The target was the carrier domain of the nonribosomal peptide synthetase ivoA from Emericella nidulans.

Target sequence: NLISDPSDSMVAIWLKVLKLEPQSLRLDQSFIRNGGDSIMAMEARHQAHEAGINIDVRELLGSRALQEIGEMATKTSAVE

Starting minibinder sequence: PSRATRLFWALMDVLQEFFESGTVTEAQGEEIAKRLAADGPMIEQLKKEDPVFAVQAVKARGYGRRALEAYRNQ

Co-folded model of the target and the binder:
Amino acid sequence: NLISDPSDSMVAIWLKVLKLEPQSLRLDQSFIRNGGDSIMAMEARHQAHEAGINIDVRELLGSRALQEIGEMATKTSAVE
Amino acid sequence: PSRATRLFWALMDVLQEFFESGTVTEAQGEEIAKRLAADGPMIEQLKKEDPVFAVQAVKARGYGRRALEAYRNQ
């Protein structure tokens, strides 16, 4: 497994939680528009936390595109 | 935010704790039971305000019922 930047980690999380193939993931659409729901949002938050990335479930149930959520989350993660 | 939206997020906050731990405290179990017993008006109001969000509330209700069942069986 290759080491990737944080945005690749978010893409992996999206694919796993949403149970999508890579070609089906729409980064320009919201989590809900990609088929997410409130339960999947809790799972996505949990998996992001395992990778050191903070995500707010409220954002996942909103209208922001997945790309935007991932960028904001990695930008606002705790730093040393 | 509307009262219905605030009630939804209060339920989600408790469910998130259950999701993270896999168990609930007695106080959390009581809070989930209380909110599920009174969630009808909240869901009906969300259907009028934001049908997409109402779908999320129905899903959270289902999860909450399963969480209560698990809590009561431990």

All structures and binding effects here were computed rather than measured, and could be mistaken.

## Step 1: Asp39

Binder aspartate 39, in helix 2 with no stable target contact, was changed to alanine. The variant was predicted to bind far more strongly than the starting design and became the template for further substitutions. Ala39 made no contact either, so the contacts did not explain the gain.

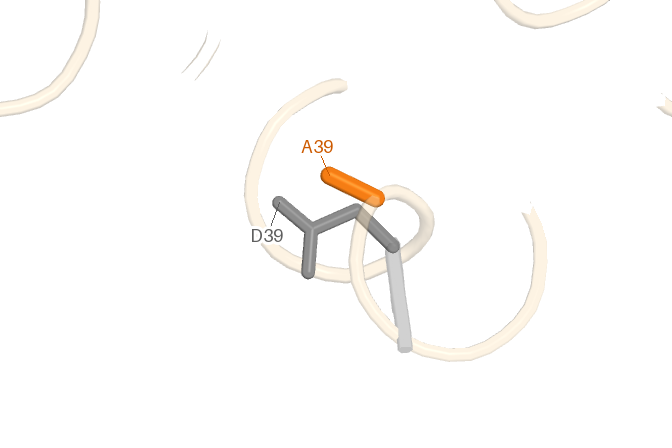
Aspartate 39 to alanine, with the old side chain gray, the new one orange, and no target residue (blue in other close-ups) near enough to draw. These views use one predicted model apiece and draw its polar contacts as dashes; only those that persist from model to model count as bonds in the text.

## Step 2: Trp9

Tryptophan 9 in helix 1, which lay against target Val57, Arg58 and Leu61, became phenylalanine. In silico this looked like a wash, and the template stayed. Phe9 lost Leu61 and binder Asp13 lost its salt bridge to target Arg58, but binder Gln56 picked up Leu61, perhaps compensating for the smaller ring.

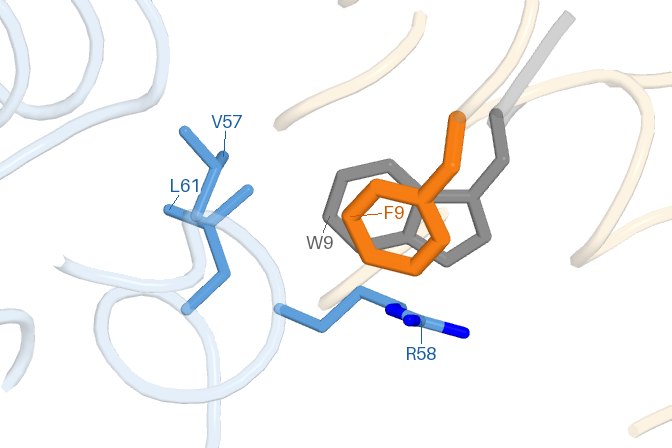
Tryptophan 9 to phenylalanine, with target Val57, Arg58 and Leu61.

## Step 3: Met12 and Gln56

Methionine 12 to leucine (helix 1) was paired with glutamine 56 to valine (helix 3). Met12 had touched target Ser38 and Met42; Gln56 had touched target Ile32 and Asp37 and hydrogen-bonded with Ser38. The predicted result was a large loss of binding, and neither was kept. No reliable binding arrangement emerged. Either branched side chain might have fitted poorly.

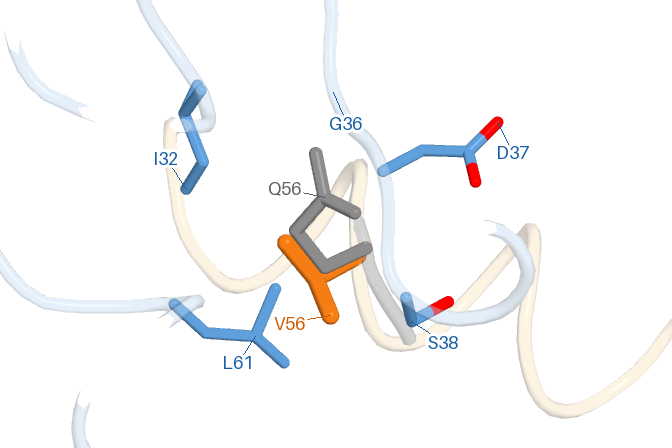
Glutamine 56 to valine, overlaid on the template's pose, with target Ile32, Asp37 and Ser38.

## Step 4: Met12

Methionine 12, resting on target Ser38 and Met42, was changed alone to serine. Put simply, the modelled binder stuck far less tightly, so Met12 stayed. The variant could not be placed with confidence, suggesting that a short polar group could not replace methionine's long nonpolar chain.

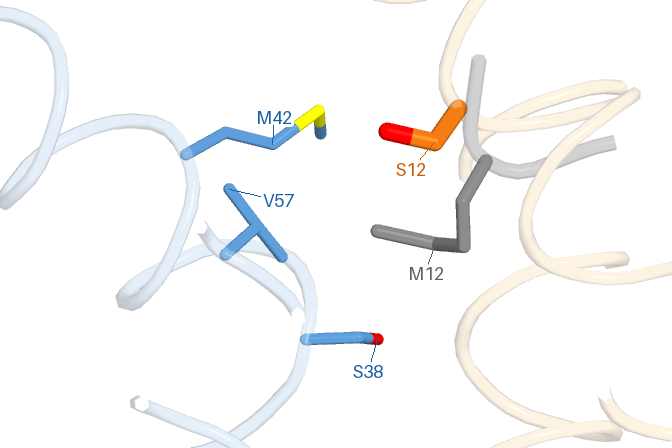
Methionine 12 to serine, overlaid on the template's pose, with target Ser38, Met42 and Val57.

## Step 5: Glu17 and Phe19

Helix 1 received glutamate 17 to glutamine and phenylalanine 19 to histidine. Glu17 had no lasting contact, while Phe19 had met target Met42, Glu43 and His46. The pair improved predicted binding and entered the template. Gln17 stayed off the interface. His19 kept Met42 and Glu43 and hydrogen-bonded to the latter, although binder Glu20 lost its salt bridge to target Arg45. The new bond plausibly helped, but this step did not separate the substitutions.

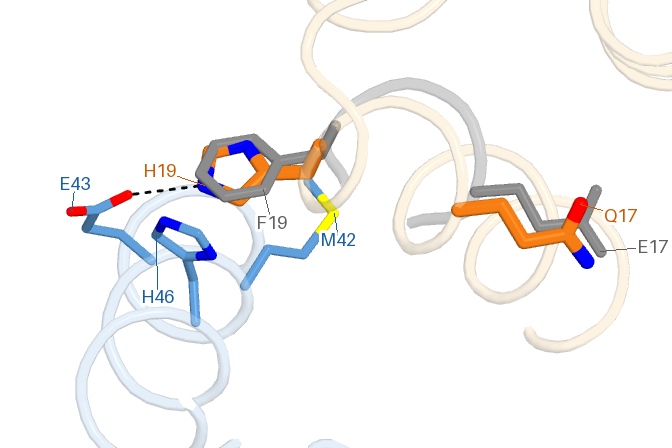
Phenylalanine 19 to histidine and glutamate 17 to glutamine, with target Met42, Glu43 and His46.

## Step 6: Gln16

Glutamine 16 in helix 1, lying against target Met42 and Arg45, became histidine. The variant was computed to bind far less strongly than the template and was dropped. His16 touched target Met42 and Val57 but left Arg45. Binder Glu20 regained its bridge to Arg45 while losing packing against target His46, and binder Asp13 lost its bridge. The rigid ring may have suited this space poorly.

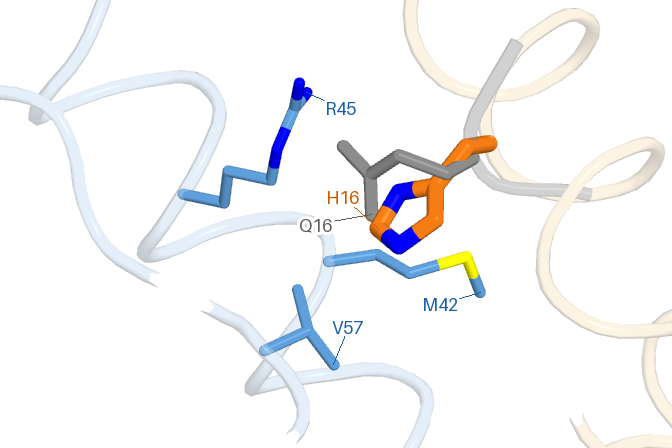
Glutamine 16 to histidine, with target Met42, Arg45 and Val57.

## Step 7: Glu20

Glutamate 20 in helix 1, which touched and hydrogen-bonded to target His46, was shortened to aspartate. Checked in silico, it looked like an upgrade and was carried forward. Asp20 kept those contacts and added a salt bridge to target Arg45. Binder Gln16 gained a hydrogen bond to the target Met42 backbone, while binder Asp13 lost its bridge. The shorter chain probably positioned the carboxylate to serve both Arg45 and His46.

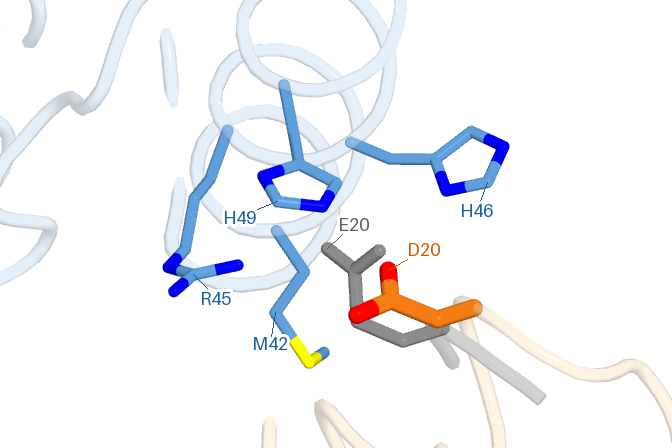
Glutamate 20 to aspartate, with target Met42, Arg45, His46 and His49.

## Step 8: His19

Histidine 19, which touched target Met42 and hydrogen-bonded to target Glu43, was returned to phenylalanine. The expected result was a loss of binding, so His19 stayed. Phe19 reached target His46 but could not hydrogen-bond to Glu43; binder Asp20 lost His46, and binder Gln16 its backbone bond. This isolated histidine's advantage, which likely lay in supporting these polar contacts.

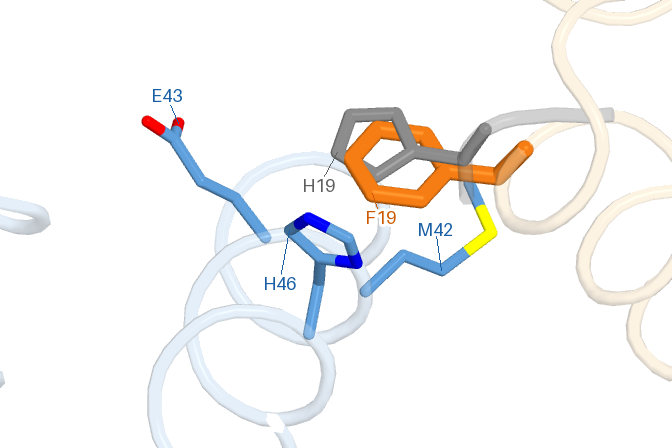
Histidine 19 to phenylalanine, with target Met42, Glu43 and His46.

## Step 9: Gln56

Glutamine 56, which contacted target Ile32, Asp37 and Leu61 and hydrogen-bonded with Ser38, became tyrosine. The modelled binder stuck less tightly, and the template was unchanged. Tyr56 retained Ile32, Leu61 and the bond from its own backbone to Ser38. It lost Asp37 and the side-chain bond to the Ser38 backbone, which aromatic packing apparently could not replace.

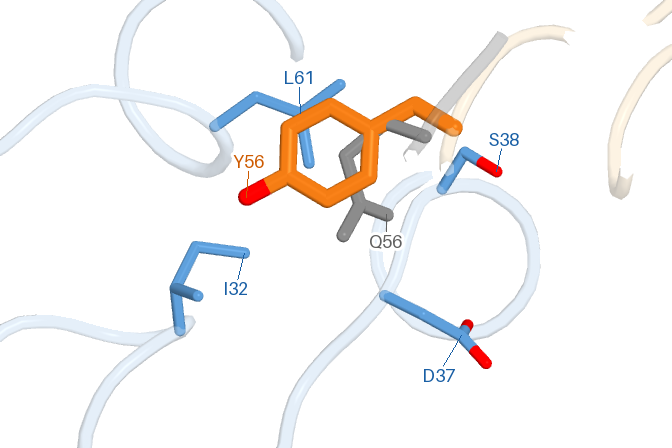
Glutamine 56 to tyrosine, with target Ile32, Asp37, Ser38 and Leu61.

## Step 10: Gln16 and Arg66

Glutamine 16 to valine accompanied arginine 66 to methionine (helix 3). Gln16 had engaged target Met42 and Arg45, while Arg66 had only grazed target Ile39. Predicted binding was no different, and neither was adopted. Val16 touched target Met42, Arg45 and Val57, Met66 made no stable contact, and binder Asp13 regained its bridge. These gains may have offset the lost hydrogen bond to Met42.

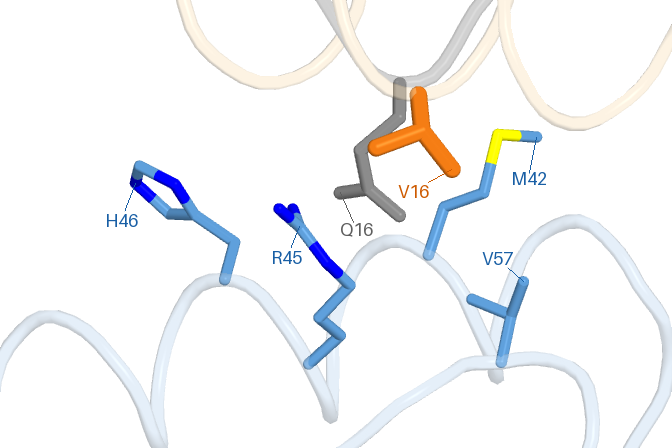
Glutamine 16 to valine, with target Met42, Arg45, His46 and Val57.

## Step 11: Phe18 and Phe53

Phenylalanine 18 to valine (helix 1) came with phenylalanine 53 to isoleucine (helix 3). Phe18 had no lasting contact, and Phe53 had leaned on target Leu61. The variant was predicted to bind more strongly and became the template. Val18 remained off the interface and Ile53 merely brushed Leu61, so the contacts explained neither the gain nor which substitution supplied it.

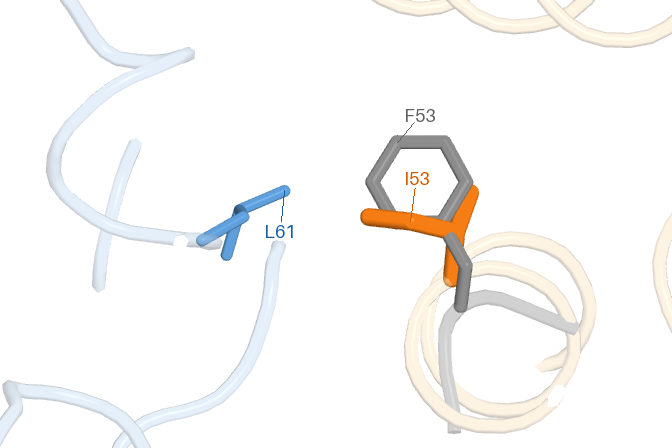
Phenylalanine 53 to isoleucine, with target Leu61.

## Step 12: Leu15 and Val52

Leucine 15 to proline (helix 1) was combined with valine 52 to isoleucine (helix 3). Leu15 had rested against target Met42, and Val52 had skimmed target Ile32 and Leu61. In silico this was a severe downgrade, and it was discarded. No dependable complex emerged. Proline probably disrupted helix 1, though it was not tested alone.

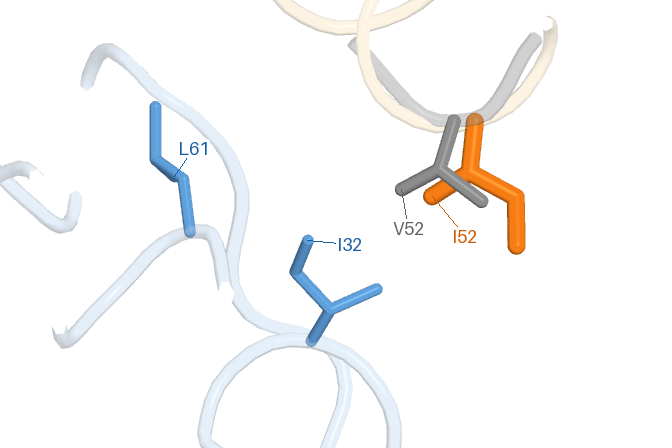
Valine 52 to isoleucine, overlaid on the template's pose, with target Ile32 and Leu61.

## Step 13: Leu15 and Asp20

Leucine 15, beside target Met42, became serine, and aspartate 20, bonded to target Arg45 and His46, became proline. The computed result was a large loss of binding, and the template stood. The binder's placement was uncertain. Lost nonpolar packing, lost charge or a distorted helix could each have contributed.

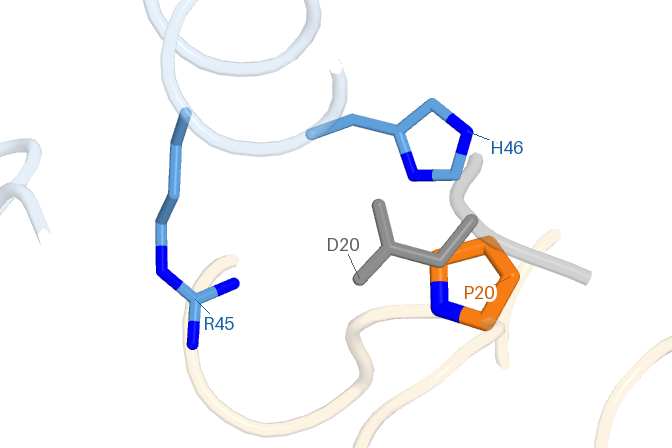
Aspartate 20 to proline, with target Arg45 and His46.

## Step 14: Asp20

Aspartate 20, the partner of target Arg45 and His46, was changed alone to tyrosine. The binder was predicted to hold less tightly, so Asp20 stayed. Tyr20 touched His46 and hydrogen-bonded to target His49, but the salt bridge disappeared, as did binder Gln16's bond to target Met42. The charge pair seemed worth more than the ring's contacts.

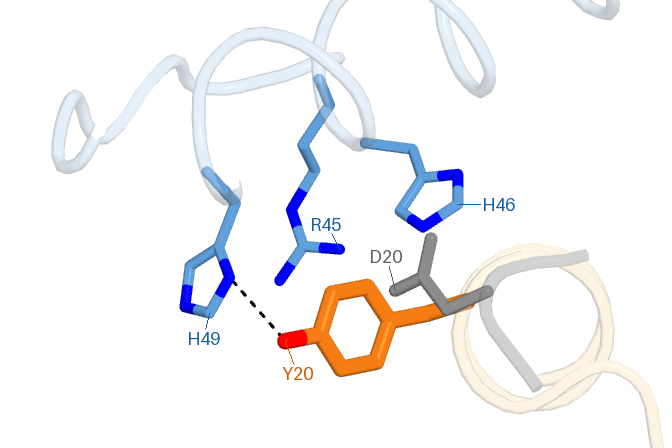
Aspartate 20 to tyrosine, with target Arg45, His46 and His49.

## Step 15: Ala10

Alanine 10 in helix 1, with no stable target contact, became aspartate. The modelled variant bound no differently and was not retained. Asp10 also found no partner, which likely explained the indifference.

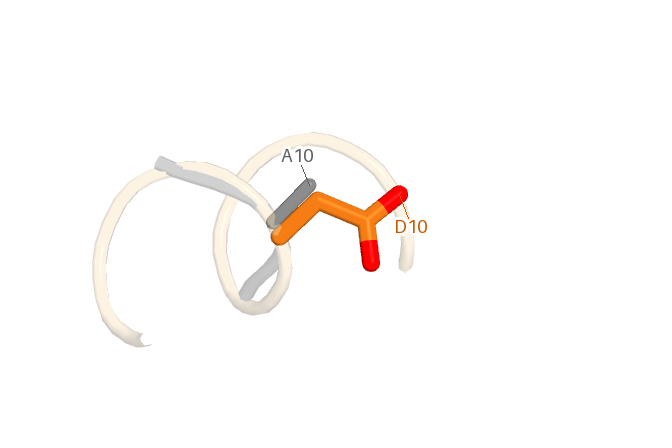
Alanine 10 to aspartate, with no target residue near enough to draw.

## Step 16: Gln56 and Arg66

Glutamine 56 to arginine was paired with arginine 66 to proline. Gln56 had engaged target Ile32, Asp37, Ser38 and Leu61, and Arg66 had brushed target Ile39. The variant was computed to bind far less strongly and was set aside. It had no convincing bound position. Crowding near Ser38, a kink in helix 3, or both might have been responsible.

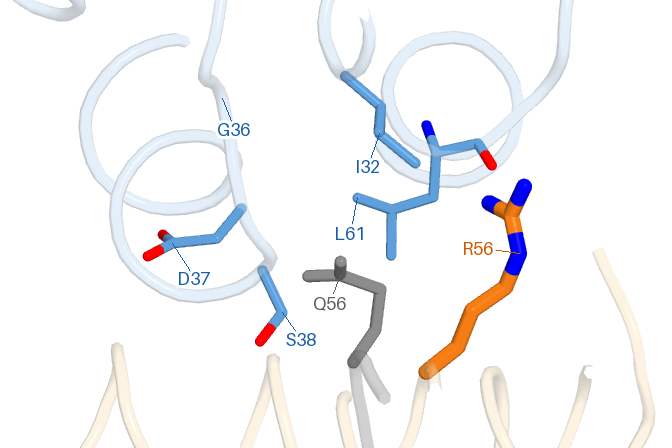
Glutamine 56 to arginine, overlaid on the template's pose, with target Ile32, Asp37, Ser38 and Leu61.

## Step 17: Gln16

Glutamine 16, which touched target Met42 and Arg45 and bonded to the Met42 backbone, became aspartate. In silico it came out even, and Gln16 stayed. Asp16 kept both neighbours and traded the hydrogen bond for a salt bridge to Arg45. Other contacts shifted too, and gains and losses apparently cancelled.

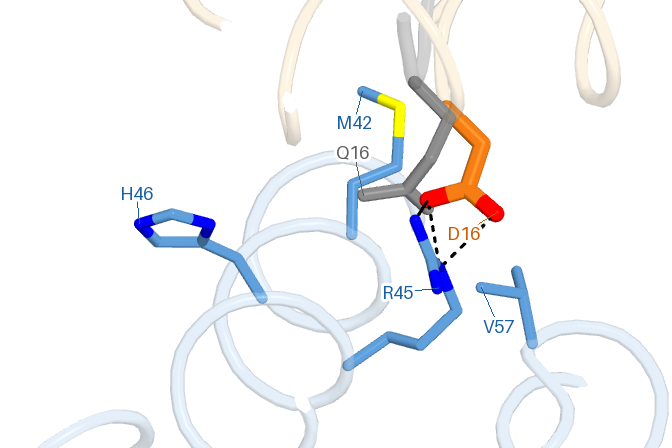
Glutamine 16 to aspartate, with target Met42, Arg45, His46 and Val57.

## Step 18: Asp20 and Ile53

Aspartate 20, bonded to target Arg45 and His46, became glycine, and isoleucine 53, grazing target Leu61, became valine. The predicted result was a large loss of binding, and neither was kept. Both new residues lacked stable contacts, and binder Gln16 lost its backbone bond. Removing the carboxylate seemed the likelier cause, but the substitutions were not separated.

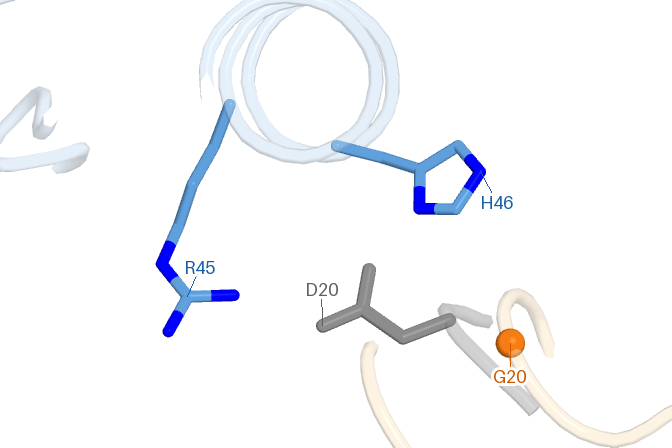
Aspartate 20 to glycine, with target Arg45 and His46.

## Final design

The best design was the template from step 11, predicted to bind far better than the start. It carried glutamate 17 to glutamine, phenylalanine 18 to valine, phenylalanine 19 to histidine, glutamate 20 to aspartate, aspartate 39 to alanine and phenylalanine 53 to isoleucine.

Final sequence: PSRATRLFWALMDVLQQVHDSGTVTEAQGEEIAKRLAAAGPMIEQLKKEDPVIAVQAVKARGYGRRALEAYRNQ

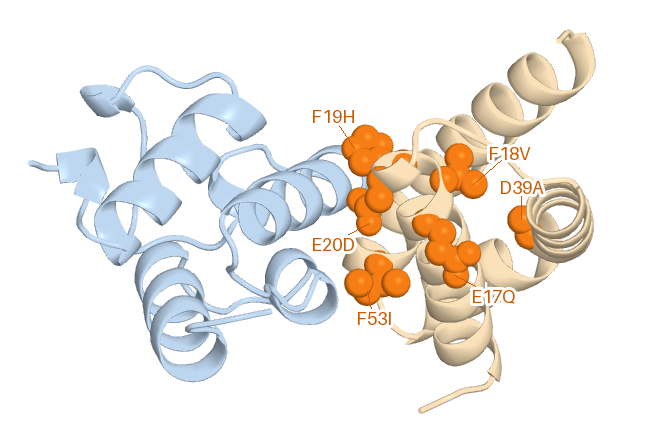
The final complex, with the target pale blue, the binder pale orange and side chains that differ from the start as orange spheres.

The predictions favored a binder presenting helices 1 and 3, with large nonpolar or aromatic side chains over the target's nonpolar patches. Binder Phe8 and Trp9 covered the area around target Leu61, binder Met12 and Leu15 met target Met42, and binder Tyr63 lay on target Ile39 and Met42. Around these, they favored matched polar partners: histidine at 19 for target Glu43, aspartate at 20 for target Arg45 and His46, and glutamine at 56 for target Ser38. Binder Lys59 paired with target Asp37 but, like Phe8 and Tyr63, was never varied.

Position 9 tolerated phenylalanine, and position 16 accepted side chains that kept contact with target Arg45. The predictions disfavored serine at 12, histidine at 16, phenylalanine at 19, tyrosine at 20 or 56, and every variant that removed the acid at 20 or put proline into an interface helix.